Client: The target is alkyl hydroperoxide reductase from Betaproteobacteria.

Target sequence: MLAASAFKGKPLLLNFWATWCPPCVEELPLIDNFFLQNKAKGWQVLALAVDQAAPVTRFLTQSPLSFSVALAGFPGVEVSKSLGNSSGALPFTVVFGSSGHVLHRKMGKLTADDLGVWVSLPV

Starting nanobody sequence: QLQLVESGGGLVQAGGSLRLSCTASGSVAGSGWFRQGPGKEREFVASINTISGITYYVDSVKGRFTISRDNAKNTLYLQMNSLKSEDTAVYYCAAYEQGKDYSQMHWGKGTRVTVSS

Co-folded model of the target and the binder:
């Protein structure tokens, strides 16, 4: 498990997803574009897969992403609940500010408007 | 709404076996089993990726429990062998409903397993 301190000092977009979750997969290109456009400004992106290594590796081989992906497994649903995803639904996104506090949460697919608003606000 | 109904629980002697079933009223994506023992928080037991068929188990049940799925029957199974008193718990089925905008998690009501020493 990655420690929260590893991302301190810079904003982090944390995304919960799975290869078996079509809306999760559909939003990944949008998140990838966001990361590429904002990496130089200090934005970090980490996607936590509620999934297993083999299907995730297969997916990423066919559809590479520029940001980090880590495995949380099916138990990762409980991690997402601890971050405010009371329903446990996917996809789920949390934005942490540079201080490590949660700034934003979104259940369901992200839109360009979501990301545009978030990047325009203090981190 | 997706319904998950567990069955197959009961009283069994240590060393024995039980097979739990969880029937879903519709198609599900990622699915698995959790359990809650007396005075304990709910804990993960096993999961299966419905696309790849790949399984994952908590260490305490590896080699003893087998998760499987019959997609034609929308039924998830947990074969529990070499049962121990520590396996006594209410077992819950959990599954993600496939949706257009998000995949919603659902829980069954649970089935009780008691392992007597």
């Amino acid at each position: 498990m990655l420690a929260a301190s590893a991302f301190k000092g810079k904003p982090l977009l944390l995304n919960f997803w799975a290869t078996w979750c079509p809306p999760c997969v559909e939003e990944l290109p949008l998140i990838d574009n966001f990361f590429l456009q904002n990496k130089a400004k200090g934005w970090q992106v980490l996607a936590l897969a509620v999934d297993q290594a083999a299907p995730v590796t297969r997916f990423l081989t066919q559809s590479p992403l520029s940001f980090s992906v880590a495995l949380a497994g099916f138990p990762g649903v409980e991690v997402s609940k601890s971050l405010g995803n009371s329903s446990g639904a996917l996809p789920f996104t949390v934005v942490f500010g540079s201080s490590g506090h949660v700034l934003h949460r979104k259940m369901g697919k992200l839109t360009a408007d979501d990301l545009g608003v978030w990047v325009s606000l203090p981190v | 709404q997706l319904q998950l109904v567990e069955s197959g629980g009961g009283l069994v002697q240590a060393g024995g076996s039980l097979r739990l079933s969880c029937t879903a009223s519709g198609s599900v994506a990622g699915s698995g089993w959790f359990r809650q023992g007396p005075g304990k928080e709910r804990e993960f037991v096993a999961s299966i990726n419905t696309i790849s068929g790949i399984t994952y188990y908590v260490d305490s049940v590896k080699g003893r429990f087998t998760i499987s799925r019959d997609n034609a029957k929308n039924t998830l199974y947990l074969q529990m062998n070499s049962l121990k008193s520590e396996d006594t718990a209410v077992y819950y089925c959990a599954a993600y409903e496939q949706g257009k905008d998000y995949s919603q998690m659902h829980w069954g009501k649970g089935t009780r397993v008691t392992v007597s020493s």

Consultant: All structures and binding outcomes here are computer predictions, not measurements.

Client: What happens with G30->L and N49->T in the nanobody?

Consultant: The predicted effect is positive, and this mutant becomes the parent sequence. G30 only grazes the target's W20 and F74, whereas leucine packs against both and against target V50. T49 gives up asparagine's hydrogen bond to target D51 and just brushes Q52. The added hydrophobic packing plausibly outweighs that loss, though neither swap is tested alone.

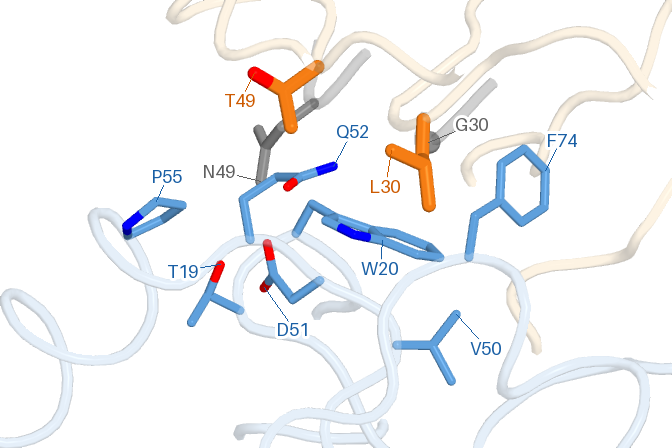
G30->L and N49->T, with old side chains in gray, new ones in orange, and target residues including W20, D51 and F74 in blue. The close-ups each come from a single predicted structure, whose polar contacts are dashed; the description keeps to bonds found in a majority of the models.

Client: And I51->A on top of those?

Consultant: It is expected to help and is carried forward. Binder I51 has already lost its contact with target W20, and alanine has no stable partner either. Binder Y96 picks up target V77, but the contacts don't clearly explain the gain.

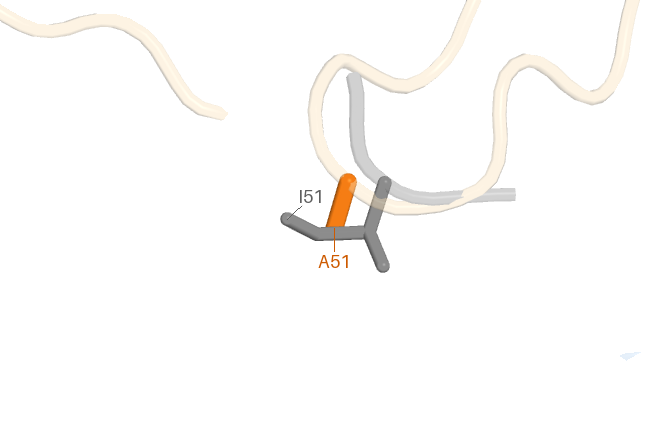
I51->A, with no target residue near enough to draw.

Client: What about A29->L?

Consultant: That is expected to hurt badly. Leucine keeps alanine's contact with target W20 and adds P22. Elsewhere a backbone hydrogen bond forms to target K109, but binder S47 and I54 lose target Q52, and binder F44 loses target P75. The local gain may come at the expense of the wider fit.

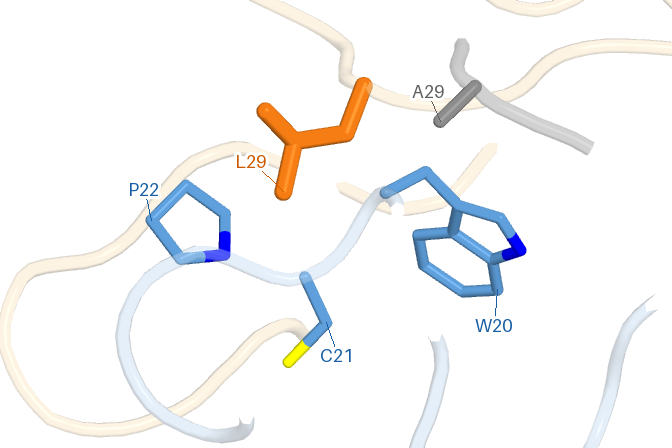
A29->L beside target W20, C21 and P22.

Client: How does Q104->E fare?

Consultant: Its predicted effect is strongly negative. Glutamine hydrogen-bonds to the backbone of target S87, while glutamate merely skims target A89. Binder Q98 also loses its bond to the backbone of target W20. Glutamate has a similar shape but is charged and lacks the amide's hydrogen donor, which may be the problem.

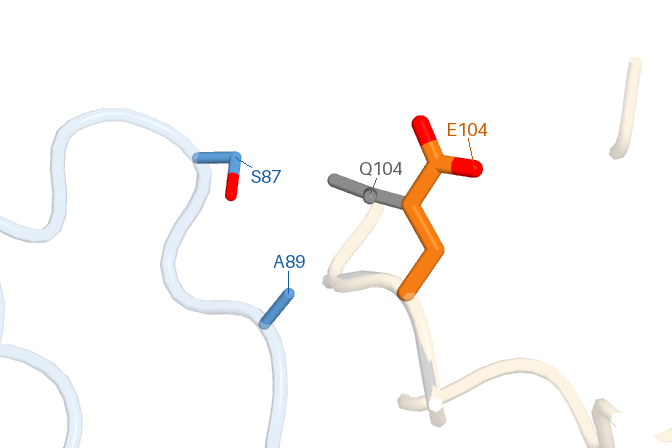
Q104->E near target S87 and A89.

Client: And S47->G?

Consultant: This is expected to hurt a great deal. Serine hydrogen-bonds to target Q52 and rests against F74; with glycine, no reliable binding arrangement emerges. Losing those contacts and loosening the backbone could both contribute.

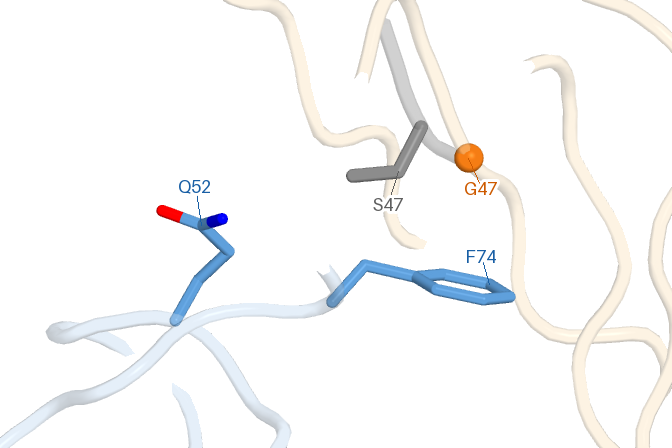
S47->G with target Q52 and F74.

Client: Suppose A29->L comes with S103->A and M105->L?

Consultant: Together they are expected to help, and all three enter the parent sequence. L29 lies against target W20, as alanine does. A103 loses serine's packing on W20 but retains the backbone hydrogen bond to target L90, which needs no hydroxyl. L105 keeps methionine's contacts with target F74 and G88 but drops V77, and binder Q98 gains target P22. Since A29->L alone is unfavorable, its effect seems to depend on the accompanying swaps.

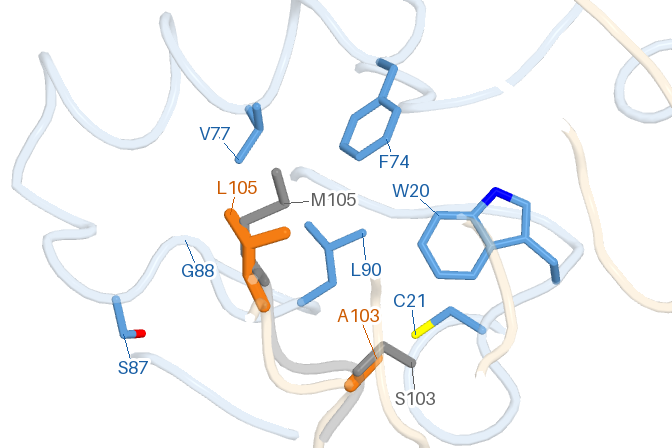
M105->L and S103->A among target residues including W20, F74, G88 and L90.

Client: What do L29->F and A103->P do?

Consultant: The predicted effect is sharply negative, with no dependable model of the complex. In the parent sequence, L29 touches target W20 and A103 bonds backbone to backbone with target L90. Proline lacks an amide hydrogen and restricts the backbone, so it might break that pairing, while phenylalanine might crowd W20.

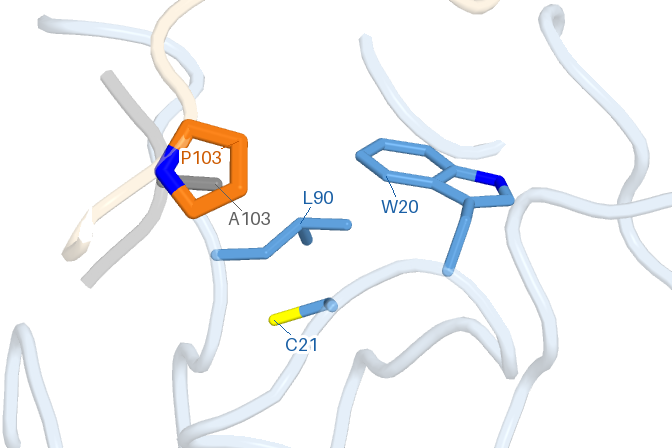
A103->P alongside target W20, C21 and L90.

Client: How about S31->N, G32->I and D101->E?

Consultant: That mutant is expected to hurt. S31 and G32 lightly touch target F74, and their replacements find no lasting contact. E101 preserves aspartate's backbone bond to target K109. Binder F34 loses target F74, F44 loses target P75, and R42 loses its salt bridge to target E78. Extra bulk at 31 and 32 may disturb the seating around F74.

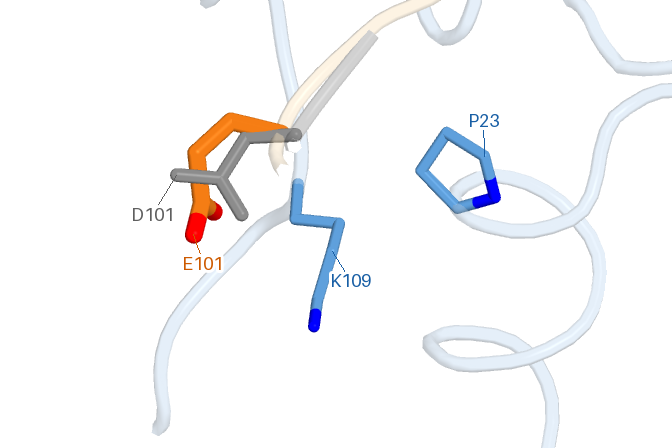
D101->E with target P23 and K109.

Client: And Y96->S with L105->I?

Consultant: The pair has a large negative predicted effect. Y96 packs against target W20, F74, A89 and L90 and hydrogen-bonds to the backbone of G88; serine retains only W20. I105 keeps target F74 but trades G88 for W20, and the nanobody shifts position. Removing such a well-connected ring is a likely cause, though isoleucine's branching could matter too.

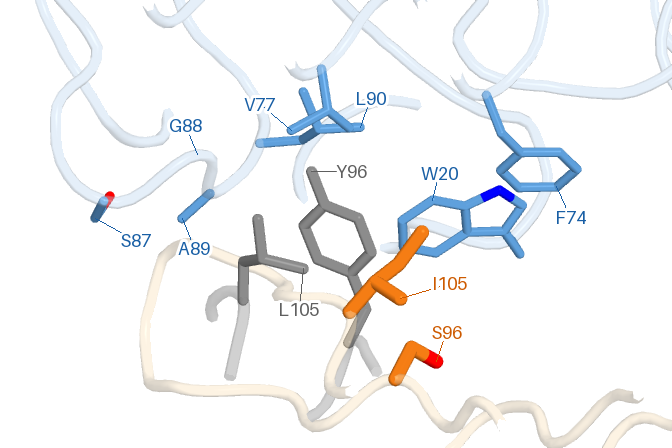
Y96->S and L105->I amid target residues including W20, F74, G88 and L90.

Client: What comes of S47->M and Y56->R?

Consultant: They are expected to hurt severely. S47 sits against target F74 and Y56 against target Q52, but the mutant cannot be placed with confidence. Methionine may be too long for serine's space, and arginine replaces a flat ring with a flexible, charged chain.

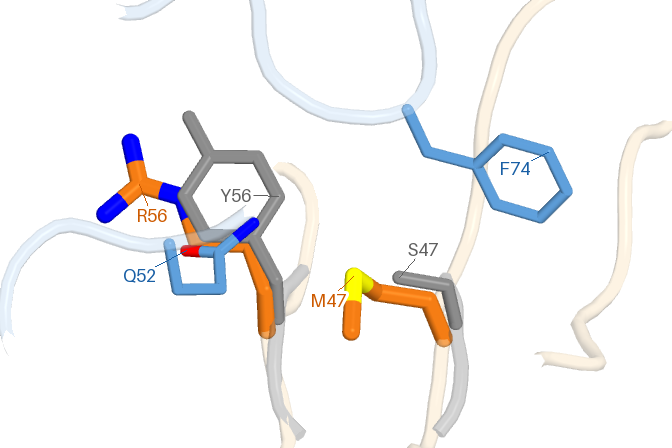
S47->M and Y56->R near target Q52 and F74.

Client: And Y56->W by itself?

Consultant: The predicted effect is about neutral, so tyrosine stays. Tryptophan keeps target Q52 and reaches G73 and F74, but binder L105 loses F74 and the salt bridge to target E78 disappears. The gains and losses may cancel.

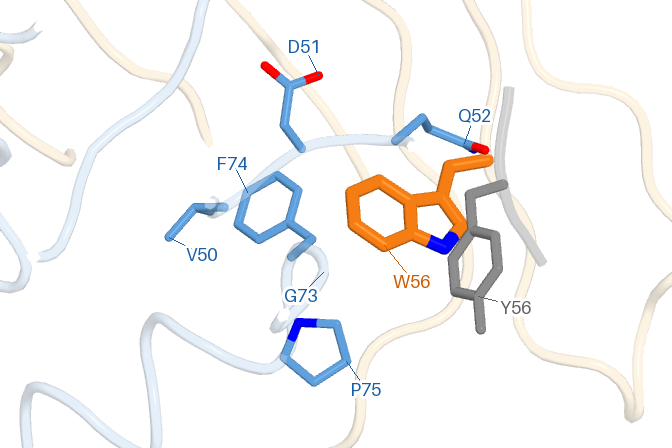
Y56->W with target residues including Q52, G73 and F74.

Client: What about Q98->M plus A103->L?

Consultant: Their predicted effect is very negative. Q98 contacts target P22 and A103 bonds to the backbone of target L90, while the mutant yields no trustworthy complex. Leucine may be too bulky where the backbones meet, but its role can't be separated from methionine's.

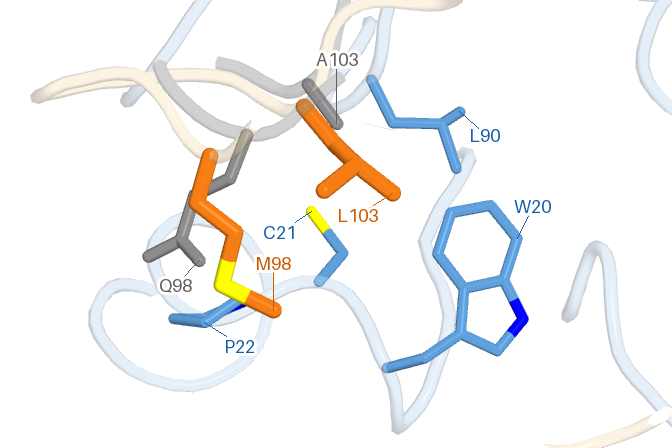
A103->L and Q98->M beside target W20, C21, P22 and L90.

Client: How do L30->I, G32->D and Y56->L fare?

Consultant: They are expected to hurt greatly. L30's packing on target W20 and F74, G32's light touch on F74 and Y56's contact with target Q52 all vanish as the nanobody moves. A charge near the hydrophobic patch, or the altered shapes at 30 and 56, could be responsible.

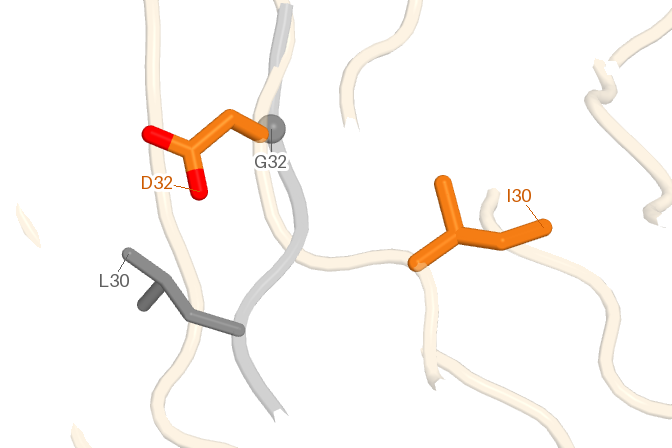
L30->I and G32->D, with the old binder overlaid on the new pose and no target residue close enough to draw.

Client: And L30->F, G32->W and L105->N?

Consultant: The predicted effect is heavily negative, and no convincing placement is found. In the parent sequence all three positions border target F74, with L30 also on target W20 and L105 on target G88. Large rings may overfill that space, while polar asparagine is probably a poor substitute for leucine's hydrophobic surface.

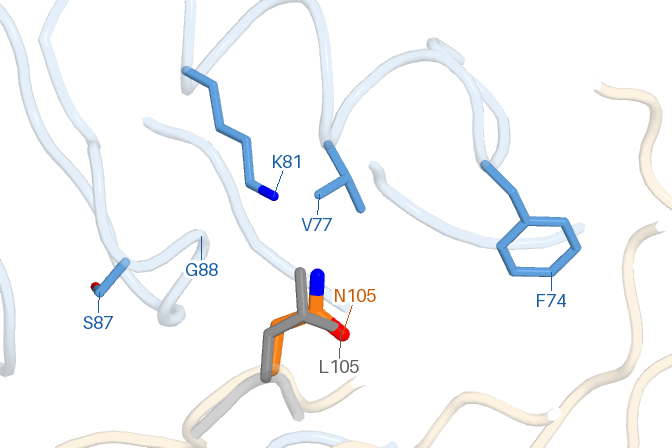
L105->N near target F74, V77, K81, S87 and G88.

Client: What does L29->K do?

Consultant: It is expected to hurt considerably. Lysine loses leucine's contact with target W20 and gains no steady partner. The nanobody shifts, taking its L30 off target W20 and F74. A charged side chain seems poorly suited beside this aromatic surface.

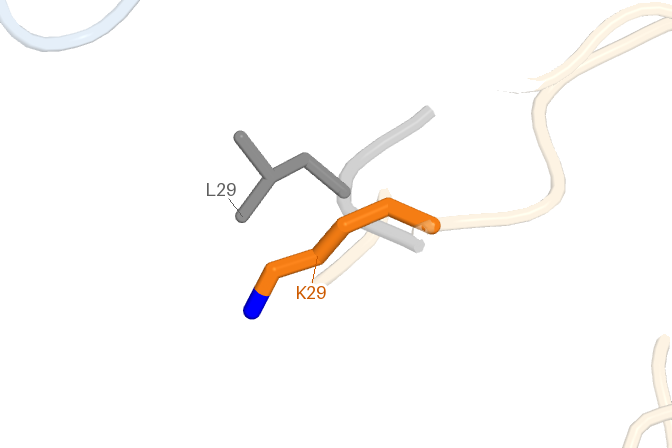
L29->K, with the old binder superposed on the new pose and no target residue within drawing range.

Client: What about G32->R with Y96->F?

Consultant: Here the predicted effect is negative. Arginine loses glycine's faint contact with target F74. Phenylalanine keeps only target W20 from tyrosine's network, and the bond to target G88 is gone as the nanobody repositions. The missing hydroxyl may matter, but so may the bulk and charge at 32.

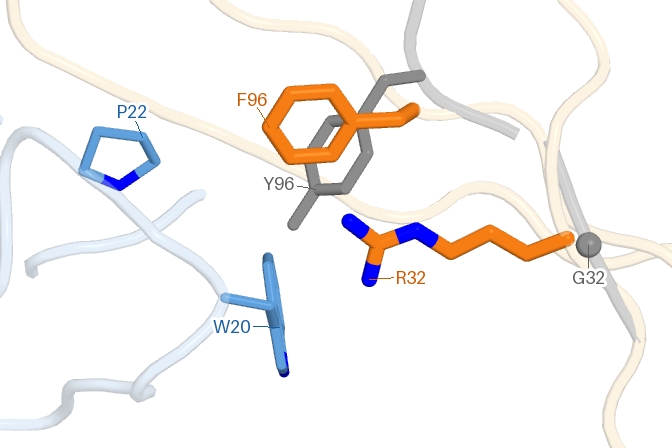
Y96->F and G32->R with target W20 and P22, the old binder laid over the new pose.

Client: And A103->F alone?

Consultant: That swap is expected to hurt a lot. The backbone bond to target L90 survives, and the ring adds packing on target W20, C21, P22 and P23, while binder Q98 loses P22. The contacts don't readily explain so large a penalty, though crowding is possible. Touching more of the target doesn't guarantee a better prediction.

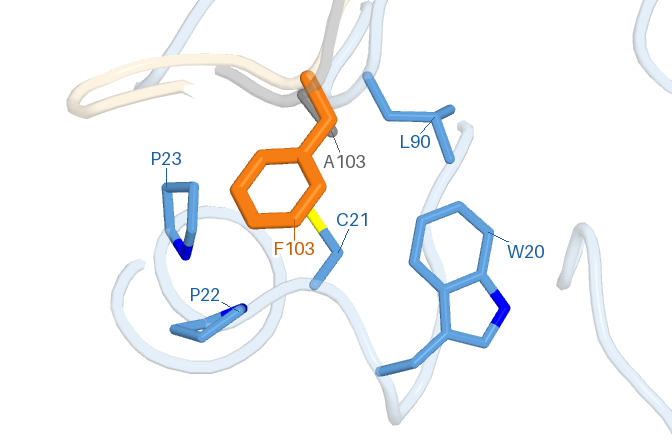
A103->F with target W20, C21, P22, P23 and L90.

Client: How does L29->V turn out?

Consultant: A strongly negative effect is predicted. Valine doesn't hold leucine's contact with target W20, and in the shifted complex binder L30 loses target W20 and F74. Hydrophobicity alone seems insufficient. Since even alanine reaches W20 in earlier designs, valine's branching next to the backbone may matter more than its length.

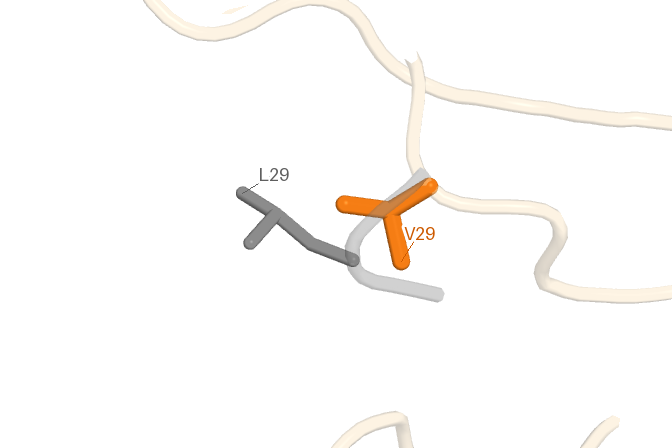
L29->V, with the old binder placed on the new pose and no target residue near enough to show.

Client: And I54->L?

Consultant: This one is expected to help, and it joins the parent sequence. Both side chains pack against target Q52 and P55, so the contacts don't explain the difference. Leucine's shape may simply fit more comfortably.

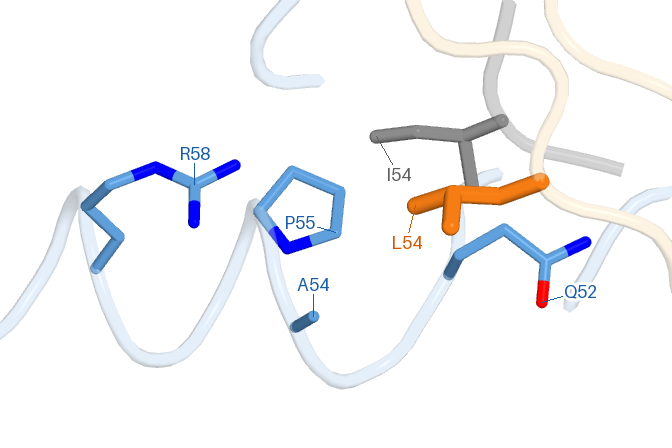
I54->L beside target Q52, A54, P55 and R58.

Client: Which design comes out best overall?

Consultant: The one carrying A29->L, G30->L, N49->T, I51->A, I54->L, S103->A and M105->L. Its predicted binding is far better than the starting nanobody's, and its interface is modelled with confidence.

Final sequence: QLQLVESGGGLVQAGGSLRLSCTASGSVLLSGWFRQGPGKEREFVASITTASGLTYYVDSVKGRFTISRDNAKNTLYLQMNSLKSEDTAVYYCAAYEQGKDYAQLHWGKGTRVTVSS

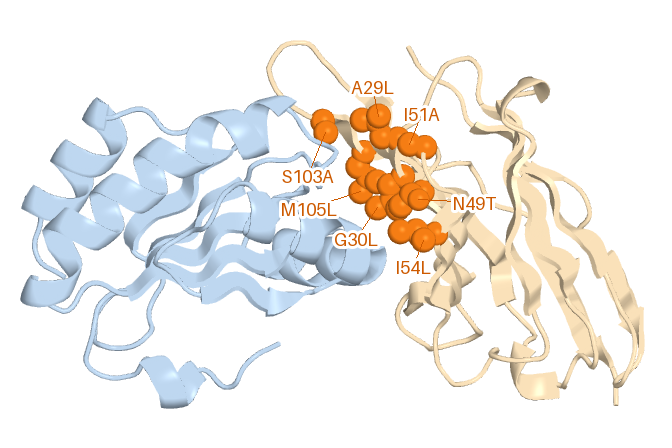
The final complex, with the target pale blue, the binder pale orange and side chains that differ from the start as orange spheres.

Client: So what does this target want from a binder?

Consultant: The predictions favor well-fitted hydrophobic packing around target W20 and F74. Binder L30 and Y96 span both rings, L29 covers W20, and F34, F44, S47, A94 and L105 surround F74. Leucine at 54 suits target Q52 and P55, Y102 meets target M107, and either tyrosine or tryptophan serves at 56.

They also favor hydrogen bonds to the target's backbone, from tyrosine at 96 to G88 and from a small residue at 103 to L90. Glutamine is preferred over glutamate at 104, and binder R42 supplies a salt bridge to target E78.

They argue against lysine or valine at 29, glycine at 47 and bulk at 103. Keeping glycine at 32 looks prudent, although its replacements all come with other swaps. Even leucine at 29 is favored only in combination, so any added contact needs weighing against what is lost elsewhere.